Antibody Fv design against a bacterial methylated-DNA--protein-cysteine methyltransferase

Target: MKKRFSYQTKIGNIYITEDKSSIVGINFKKPLTPAEEVETLLMREAFTQIEEYLAGRRKEFRLPLKPKGTYFQEKVWEELQKIPYGHTVSYKEIAQAIGQPKAMRAVGQANNKNNIAICIPCHRVISADGKLSGYAGGVKVKQFLLDLEREVIKKEGIKNAI

Starting Fv: VH: QVQLVQSGAELKKPGSSVKVSCKASGYRFRFIFLNWVKQAPGQGLEWIGRIFAGLSATHYNQDFKDKATLTVDKSTNTAYMELSSLRSEDTAVYYCARDVGEILVDWGQGTLVTVSS VL: DIQMTQSPSTLSASVGDRVTITCKASENELLIPSWYQQKPGKAPKLLIYGDDKLQTGVPSRFSGSGSGTDFTLTISSLQPDDFATYYCGQSIPLTWTFGQGTKVEVK

In silico complex, binder last:
Amino acid sequence: MKKRFSYQTKIGNIYITEDKSSIVGINFKKPLTPAEEVETLLMREAFTQIEEYLAGRRKEFRLPLKPKGTYFQEKVWEELQKIPYGHTVSYKEIAQAIGQPKAMRAVGQANNKNNIAICIPCHRVISADGKLSGYAGGVKVKQFLLDLEREVIKKEGIKNAI
Amino acid sequence: QVQLVQSGAELKKPGSSVKVSCKASGYRFRFIFLNWVKQAPGQGLEWIGRIFAGLSATHYNQDFKDKATLTVDKSTNTAYMELSSLRSEDTAVYYCARDVGEILVDWGQGTLVTVSS
Amino acid sequence: DIQMTQSPSTLSASVGDRVTITCKASENELLIPSWYQQKPGKAPKLLIYGDDKLQTGVPSRFSGSGSGTDFTLTISSLQPDDFATYYCGQSIPLTWTFGQGTKVEVK
């Protein structure tokens, strides 16, 4: 049985789901899938890293992530994980990277259905014109995460950026 | 620390092509965002396009999408810009520059491409 | 696309002068312009980023400021090493645009 526990953060409640010692979900709304309501050591570590990230002290996550979706979704989510802190790419660029350059709309849908929010950085994907759209936690959360990353880079100076 | 070393000056005839290289060191290449910038003689800076090495994904200035092709070779930590169908107005110094958080932090030394008959 | 209009295009000044260069964006967005110095035959060099932060090794006589669409580079007391061309630059996440440049010359 999967295990799940909720945490409060400054961007709202998050629900962390673990299966067989891997993180399989980080969601802003409680998932409907069945799970045992129990906190694990892995979930506490994940929450600690998320809190460090939200405080501007962490730029990379070191967690066993195992997102599950369609083949297309998993290809998109794999490419998202390559986007470094403080940078953004377009849906078109992701479509290029997965070898399906005309699939921008489908990339956007896969981006919005990211099962492991924050740690798989779907917030770092934007429209070609720079506008925000589609995010599992809503556009306001997406904007907050992008602004956080920009402010950290400005505050720490560019020589400390990844 | 981070260095961008570009290939040497090129003298080309109209109608030919040229491939300028930009070798990066001192940084994890898969994370590099490189922009290419044109500076015609006596003129300002004009953005050509960018490439993110981690995805090999490109974004171009519309004025250059039929002129320039950006690529990377991850095995040699080198980015390339190819200019096709060269004309006299392509005579310029071309720079590569590393983008960090929307700031062009490190610049290559520039490559002069001269197009004349 | 956002355009950056830089002024003046050429500025004649003497050592010790206060020099002000402006850069105006065509649209009012959250912009974070950076400023670059270029000497003849050399690559541009980053001076100022994040609106008002100096790159390592840039003298404190350089400063940046701005609000809305108007951005300013100031040299409080011009030195001989400061005669150069200055550019403002801005990324709109996926693209770059530059001002036309300001050449600061000896009066």
């Amino acid at each position: 049985m999967k295990k799940r526990f909720s945490y409060q953060t400054k961007i709202g409640n998050i629900y962390i789901t673990e299966d067989k010692s891997s993180i399989v979900g980080i969601n802003f709304k409680k998932p409907l899938t069945p799970a045992e309501e129990v906190e694990t050591l892995l979930m506490r570590e994940a929450f600690t890293q998320i809190e460090e990230y939200l405080a501007g002290r962490r730029k990379e996550f070191r967690l066993p992530l195992k997102p599950k979706g369609t083949y297309f979704q998993e290809k998109v989510w794999e490419e998202l994980q390559k986007i470094p802190y403080g940078h953004t790419v377009s849906y078109k660029e992701i479509a290029q990277a997965i070898g399906q350059p005309k699939a921008m709309r489908a990339v956007g849908q896969a981006n919005n259905k990211n099962n492991i929010a924050i740690c798989i950085p779907c917030h770092r994907v934007i429209s070609a014109d720079g506008k925000l759209s589609g995010y599992a936690g809503g556009v306001k959360v997406k904007q907050f995460l992008l602004d956080l990353e920009r402010e950290v880079i400005k505050k720490e100076g560019i020589k400390n950026a990844i | 620390q981070v260095q961008l070393v570009q290939s040497g000056a090129e003298l080309k005839k109209p109608g030919s092509s040229v491939k300028v290289s930009c070798k990066a060191s001192g940084y994890r290449f898969r994370f590099i965002f490189l922009n290419w910038v044109k500076q015609a003689p006596g003129q300002g800076l004009e953005w050509i396009g960018r490439i993110f090495a981690g995805l090999s994904a490109t974004h171009y200035n519309q004025d250059f999408k039929d002129k320039a092709t950006l690529t990377v070779d991850k095995s040699t930590n080198t980015a390339y810009m190819e200019l096709s169908s060269l004309r006299s107005e392509d005579t310029a110094v071309y720079y590569c520059a590393r983008d960090v958080g929307e700031i062009l932090v490190d610049w290559g030394q520039g490559t002069l491409v001269t197009v004349s008959s | 696309d956002i355009q950056m209009t830089q002024s003046p295009s050429t500025l004649s000044a003497s050592v010790g002068d206060r020099v002000t260069i402006t850069c105006k964006a065509s649209e009012n967005e959250l912009l974070i312009p950076s400023w670059y110095q270029q000497k003849p035959g050399k690559a541009p060099k980053l001076l100022i980023y994040g609106d008002d932060k100096l790159q390592t090794g840039v003298p404190s006589r350089f400063s940046g400021s701005g609000s809305g669409t108007d951005f300013t580079l100031t040299i409080s007391s011009l030195q001989p090493d400061d005669f150069a061309t200055y550019y403002c630059g801005q990324s709109i996440p996926l693209t770059w645009t530059f001002g036309q440049g300001t050449k600061v010359e000896v009066k």

The site took in helical residues around E79–A97 and R150–K154, the P84–S90 and I126–A128 loops, and the C-terminal tail. Nothing was measured for binding; all structures and effects here came from structure prediction. Antibody residues carry H: (heavy) or L: (light), and target residues have no prefix. Numbering is sequential along each chain. Each variant was built on and compared with the reference, the best design up to that point.

1. H:V100Y replaced a CDR-H3 valine that only grazed H87. The mutation was expected to help and joined the reference. Tyrosine packed against H87, I153 and A161, so its large ring probably filled space that valine could not reach.

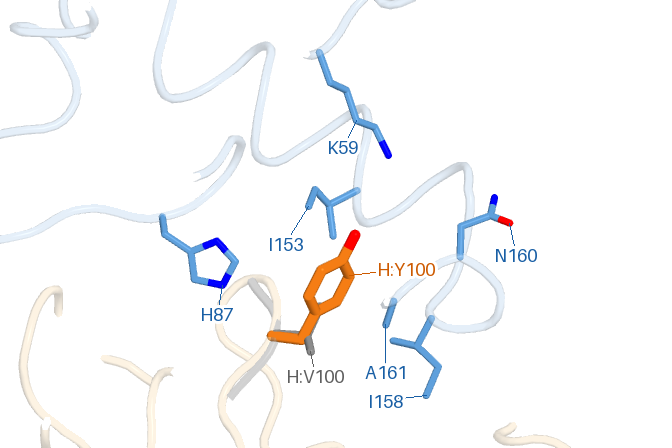
H:V100Y near H87, I153 and A161, with the old side chain gray, the new one orange and target residues blue. The close-ups each come from a single predicted structure, whose polar contacts are dashed; the text follows the consensus of the predictions, so the two can differ.

2. H:F52L/L:L31I changed a CDR-H2 ring resting on P84 and V89, and a CDR-L1 leucine with no stable contact. By the model, this variant was less likely to bind, and it was dropped. H:L52 kept only P84, while L:I31 brushed R150. Reduced cover of the nonpolar loop surface may have been the cost, though neither mutation was tried alone.

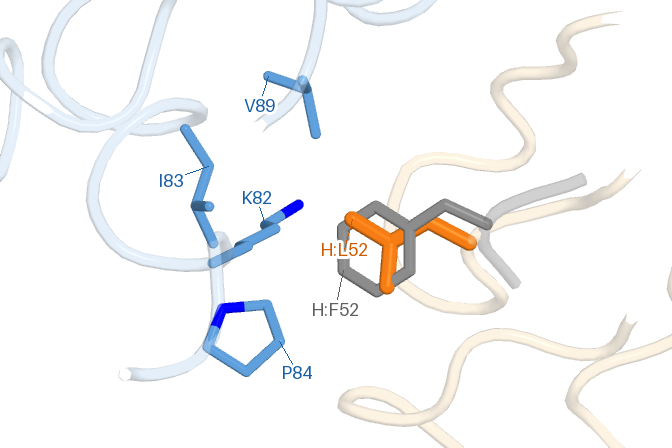
H:F52L beside K82, I83, P84 and V89.

3. H:A57N/H:E102Y altered an alanine lying against E93 and a glutamate salt-bridged to R150. The pair was expected to hurt badly and was discarded. The model could not place this Fv with confidence, so there were no reliable contacts to explain the result.

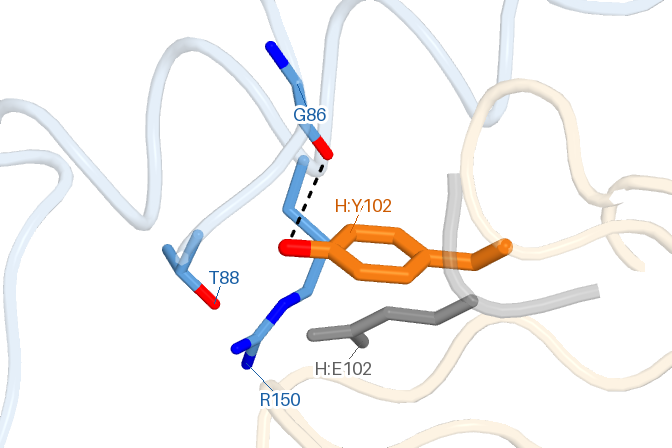
H:E102Y with G86, T88 and R150.

4. H:R98Q/L:Q55L removed an arginine hydrogen-bonded to the A161 backbone and a glutamine packed on I158. Predicted binding became much less likely, and the reference stood. H:Q98 made no lasting contact and L:L55 hardly reached I158. Glutamine, shorter and uncharged, may have been unable to hold the tail as arginine had.

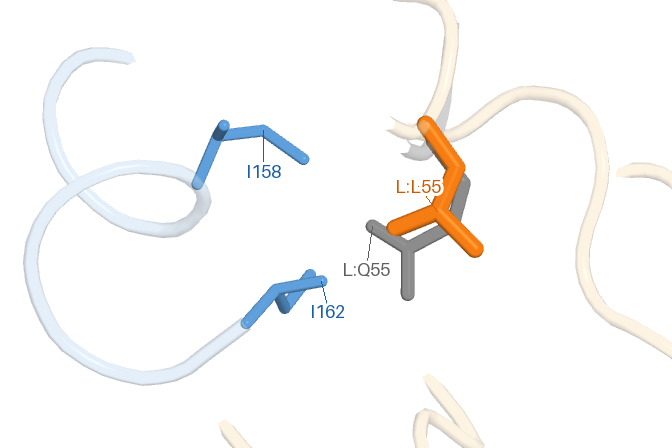
L:Q55L near I158 and I162.

5. H:L55I/H:Y100S changed the leucine lying across E79, K82, V89 and A97, and the tyrosine on H87, I153 and A161. Together they were expected to do considerable harm, and neither was kept. Isoleucine retained only K82 and A97, and serine just skimmed H87. Earlier branching at one position and lost bulk at the other probably left both patches underfilled.

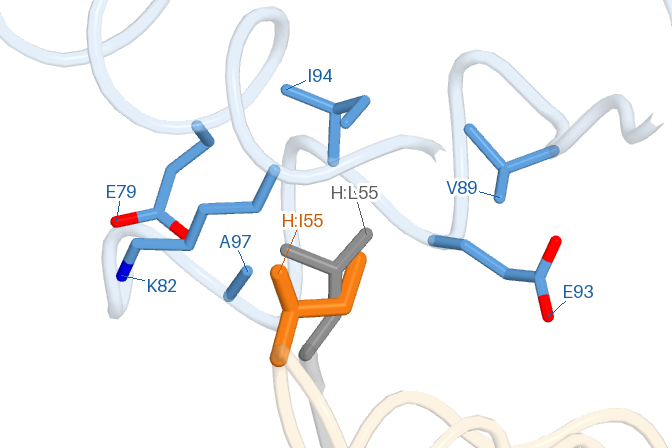
H:L55I among E79, K82, V89 and A97.

6. H:V105M lengthened a valine packed against I158. The model rated the variant less likely to bind, so valine stayed. Methionine made only glancing contact with G157, I158 and A161, suggesting that a compact, rigid side chain sat better against the tail than a long, flexible one.

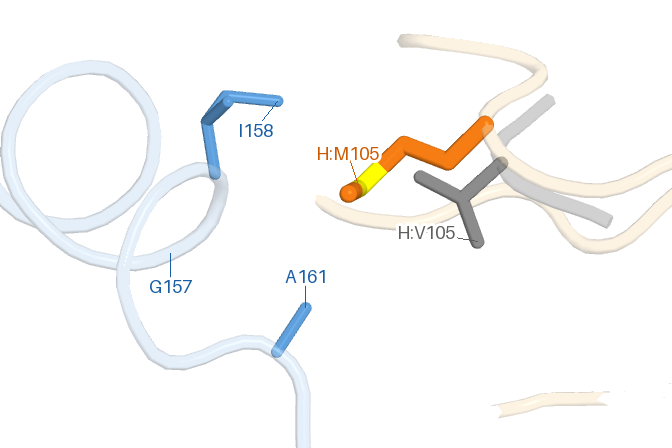
H:V105M beside G157, I158 and A161.

7. H:F31I/H:Y100L replaced a phenylalanine at the edge of P84 and the tyrosine spanning H87, I153 and A161. This variant was far less likely to bind, by the model, and was set aside. H:I31 packed on P84, but H:L100 traded the tyrosine's partners for I158. With variants 1 and 5, this suggested that H:100 needed the ring's reach as well as hydrophobicity.

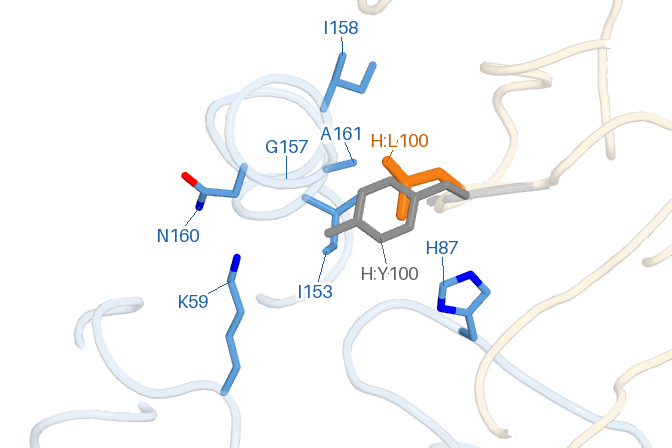
H:Y100L with H87, I153, I158 and A161.

8. H:T58S/L:P93Y changed a threonine whose backbone hydrogen-bonded to Q96 and a CDR-L3 proline touching I126. The combination was expected to help and became the reference. Serine preserved the bond, which required no particular side chain. Tyrosine reached G130, and H:F52 and H:E102 added packing on K82/I83 and R150, respectively. The ring may have covered the loop better, but its contribution was not isolated.

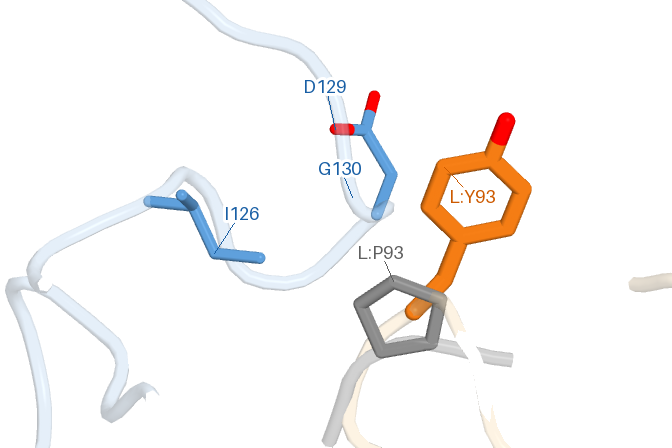
L:P93Y beside I126, D129 and G130.

9. H:G101N/H:E102L replaced a glycine whose backbone bonded to H87 and the glutamate paired with R150. By the model, binding grew more likely, and both mutations were carried forward. Both new residues packed on I153, and H:N101 hydrogen-bonded to the G157 backbone. H:Y100 gained a bond to E156, and the L:L31 backbone gained one to K154. A closer fit around this helix end apparently outweighed the lost salt bridge.

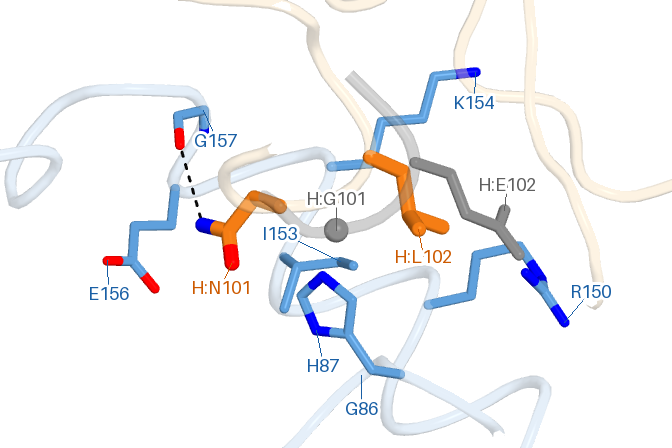
H:G101N/H:E102L with H87, R150, I153 and G157.

10. H:H59I/L:Q55M changed a histidine against E93 and A128 and a glutamine now only brushing I158. The pair was expected to make little difference and was not adopted. Isoleucine kept E93 but lost A128, while methionine packed on I158. These changes may have offset each other, or neither mattered much.

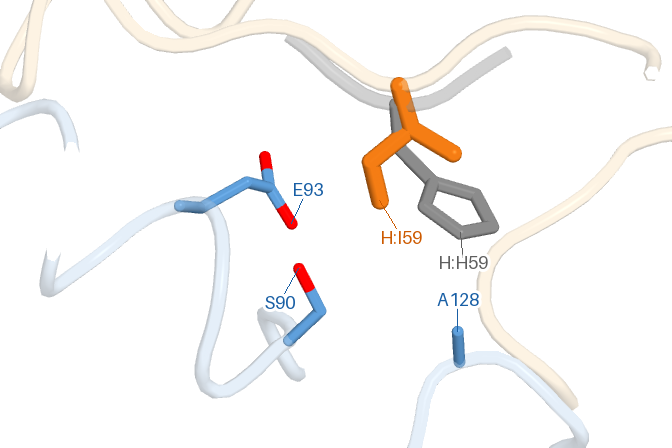
H:H59I near S90, E93 and A128.

11. H:N101Y/L:L30F put rings in place of the asparagine contacting I153 and G157 and the leucine along D147, R150 and E151. The modelled chance of binding fell sharply, leaving the reference unchanged. H:Y101 reached Y85 and H87 and kept I153, but the G157 bond disappeared, as did that between H:Y100 and E156. L:F30 lost packing on R150 and E151. Added bulk probably disrupted the fit of the neighboring loops.

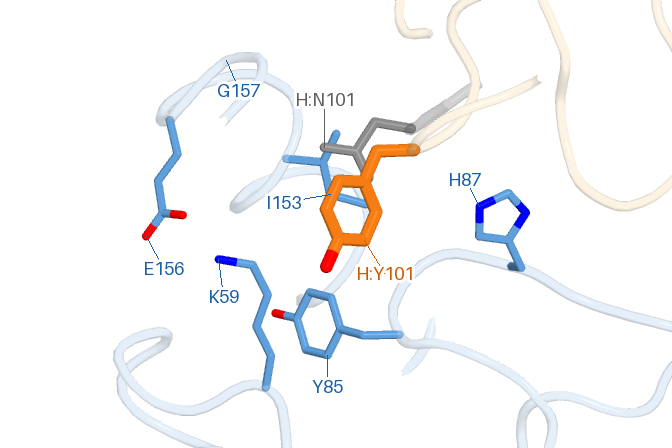
H:N101Y with Y85, H87, I153 and G157.

12. H:L102Y/L:Y93W enlarged the leucine on I153 and the tyrosine that lay on I126 and G130 and made a backbone bond to T88. The variant was about as likely to bind, by the model, and was not retained. H:Y102 added G86 and H87, and L:W93 exchanged G130 for L146 and R150. Nearby light-chain contacts were lost, perhaps cancelling the gains. Tyrosine was thus tolerated at H:102 here, which cast suspicion on H:A57N in variant 3, although the background differed.

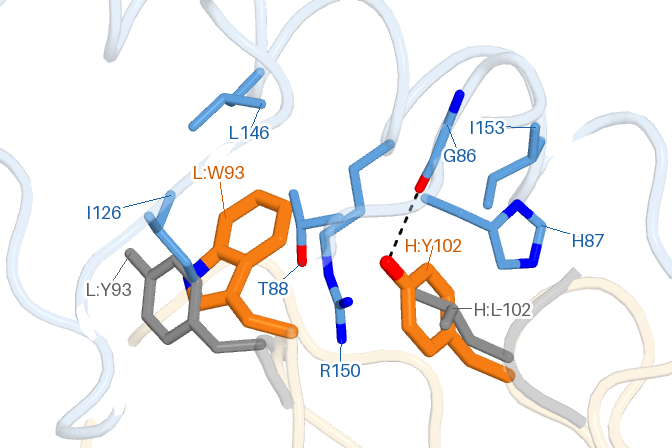
L:Y93W/H:L102Y with G86, H87, T88, I126, R150 and I153.

13. H:Y27R/L:Q55R replaced a tyrosine packed on A161 and I162 and the glutamine grazing I158. No appreciable effect was expected, and the reference remained. H:R27 had no persistent partner, while L:R55 lay against I158. The H:Y27 contacts therefore seemed dispensable, unless L:R55 compensated. The tolerance of L:55 here and in variant 10 also pointed toward H:R98Q as the problem in variant 4.

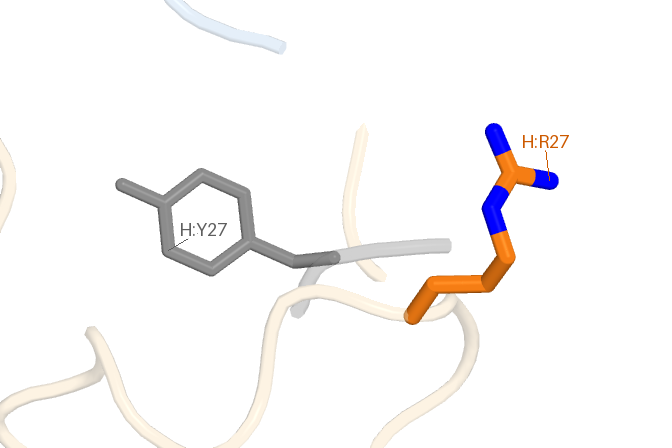
H:Y27R, with the old binder laid onto the new pose and no target residue near enough to draw.

14. H:F33W/L:G50E enlarged a ring seated on P84 and H87 and added a charge where glycine had just touched K154. This was expected to hurt severely and was rejected. No dependable pose emerged, so crowding at either position remained only a guess.

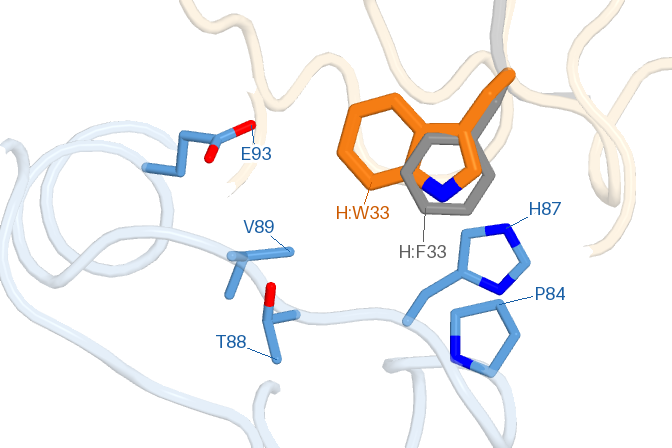
H:F33W laid onto the earlier design's pose, beside P84, H87, T88, V89 and E93.

Variant 9 was the best overall, carrying H:T58S/H:V100Y/H:G101N/H:E102L/L:P93Y. By the model it was far more likely to bind than the start, and its interface was confidently predicted.

Final Fv: VH: QVQLVQSGAELKKPGSSVKVSCKASGYRFRFIFLNWVKQAPGQGLEWIGRIFAGLSASHYNQDFKDKATLTVDKSTNTAYMELSSLRSEDTAVYYCARDYNLILVDWGQGTLVTVSS VL: DIQMTQSPSTLSASVGDRVTITCKASENELLIPSWYQQKPGKAPKLLIYGDDKLQTGVPSRFSGSGSGTDFTLTISSLQPDDFATYYCGQSIYLTWTFGQGTKVEVK

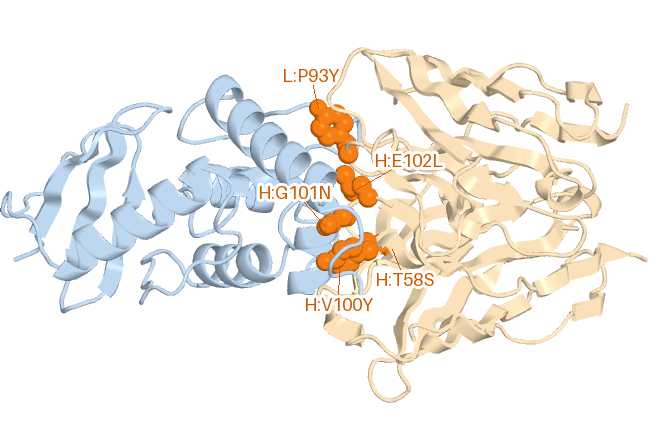
The final complex, with the target pale blue, the binder pale orange and side chains differing from the start as orange spheres.

The predictions favored a binder that fitted CDR-H3 closely against I153 and the tail: tyrosine at H:100, a modest hydrogen-bonding residue at H:101, leucine or tyrosine at H:102, and compact valine at H:105. With less certainty, since their mutations came in pairs, they favored arginine at H:98 for the A161 backbone, phenylalanines at H:33 and H:52 over P84, leucines at H:55 and L:30, and an aromatic ring at L:93 near I126. The H:R50–E93 and L:D51–K154 salt bridges and the packing of L:L94 were present but untested.

The predictions argued against shrinking H:100 or lengthening H:105, and for caution with added bulk at H:33, H:57, H:101, L:30 and L:50. H:27, H:59 and L:55 appeared more forgiving, and a salt bridge from H:102 to R150 was not required.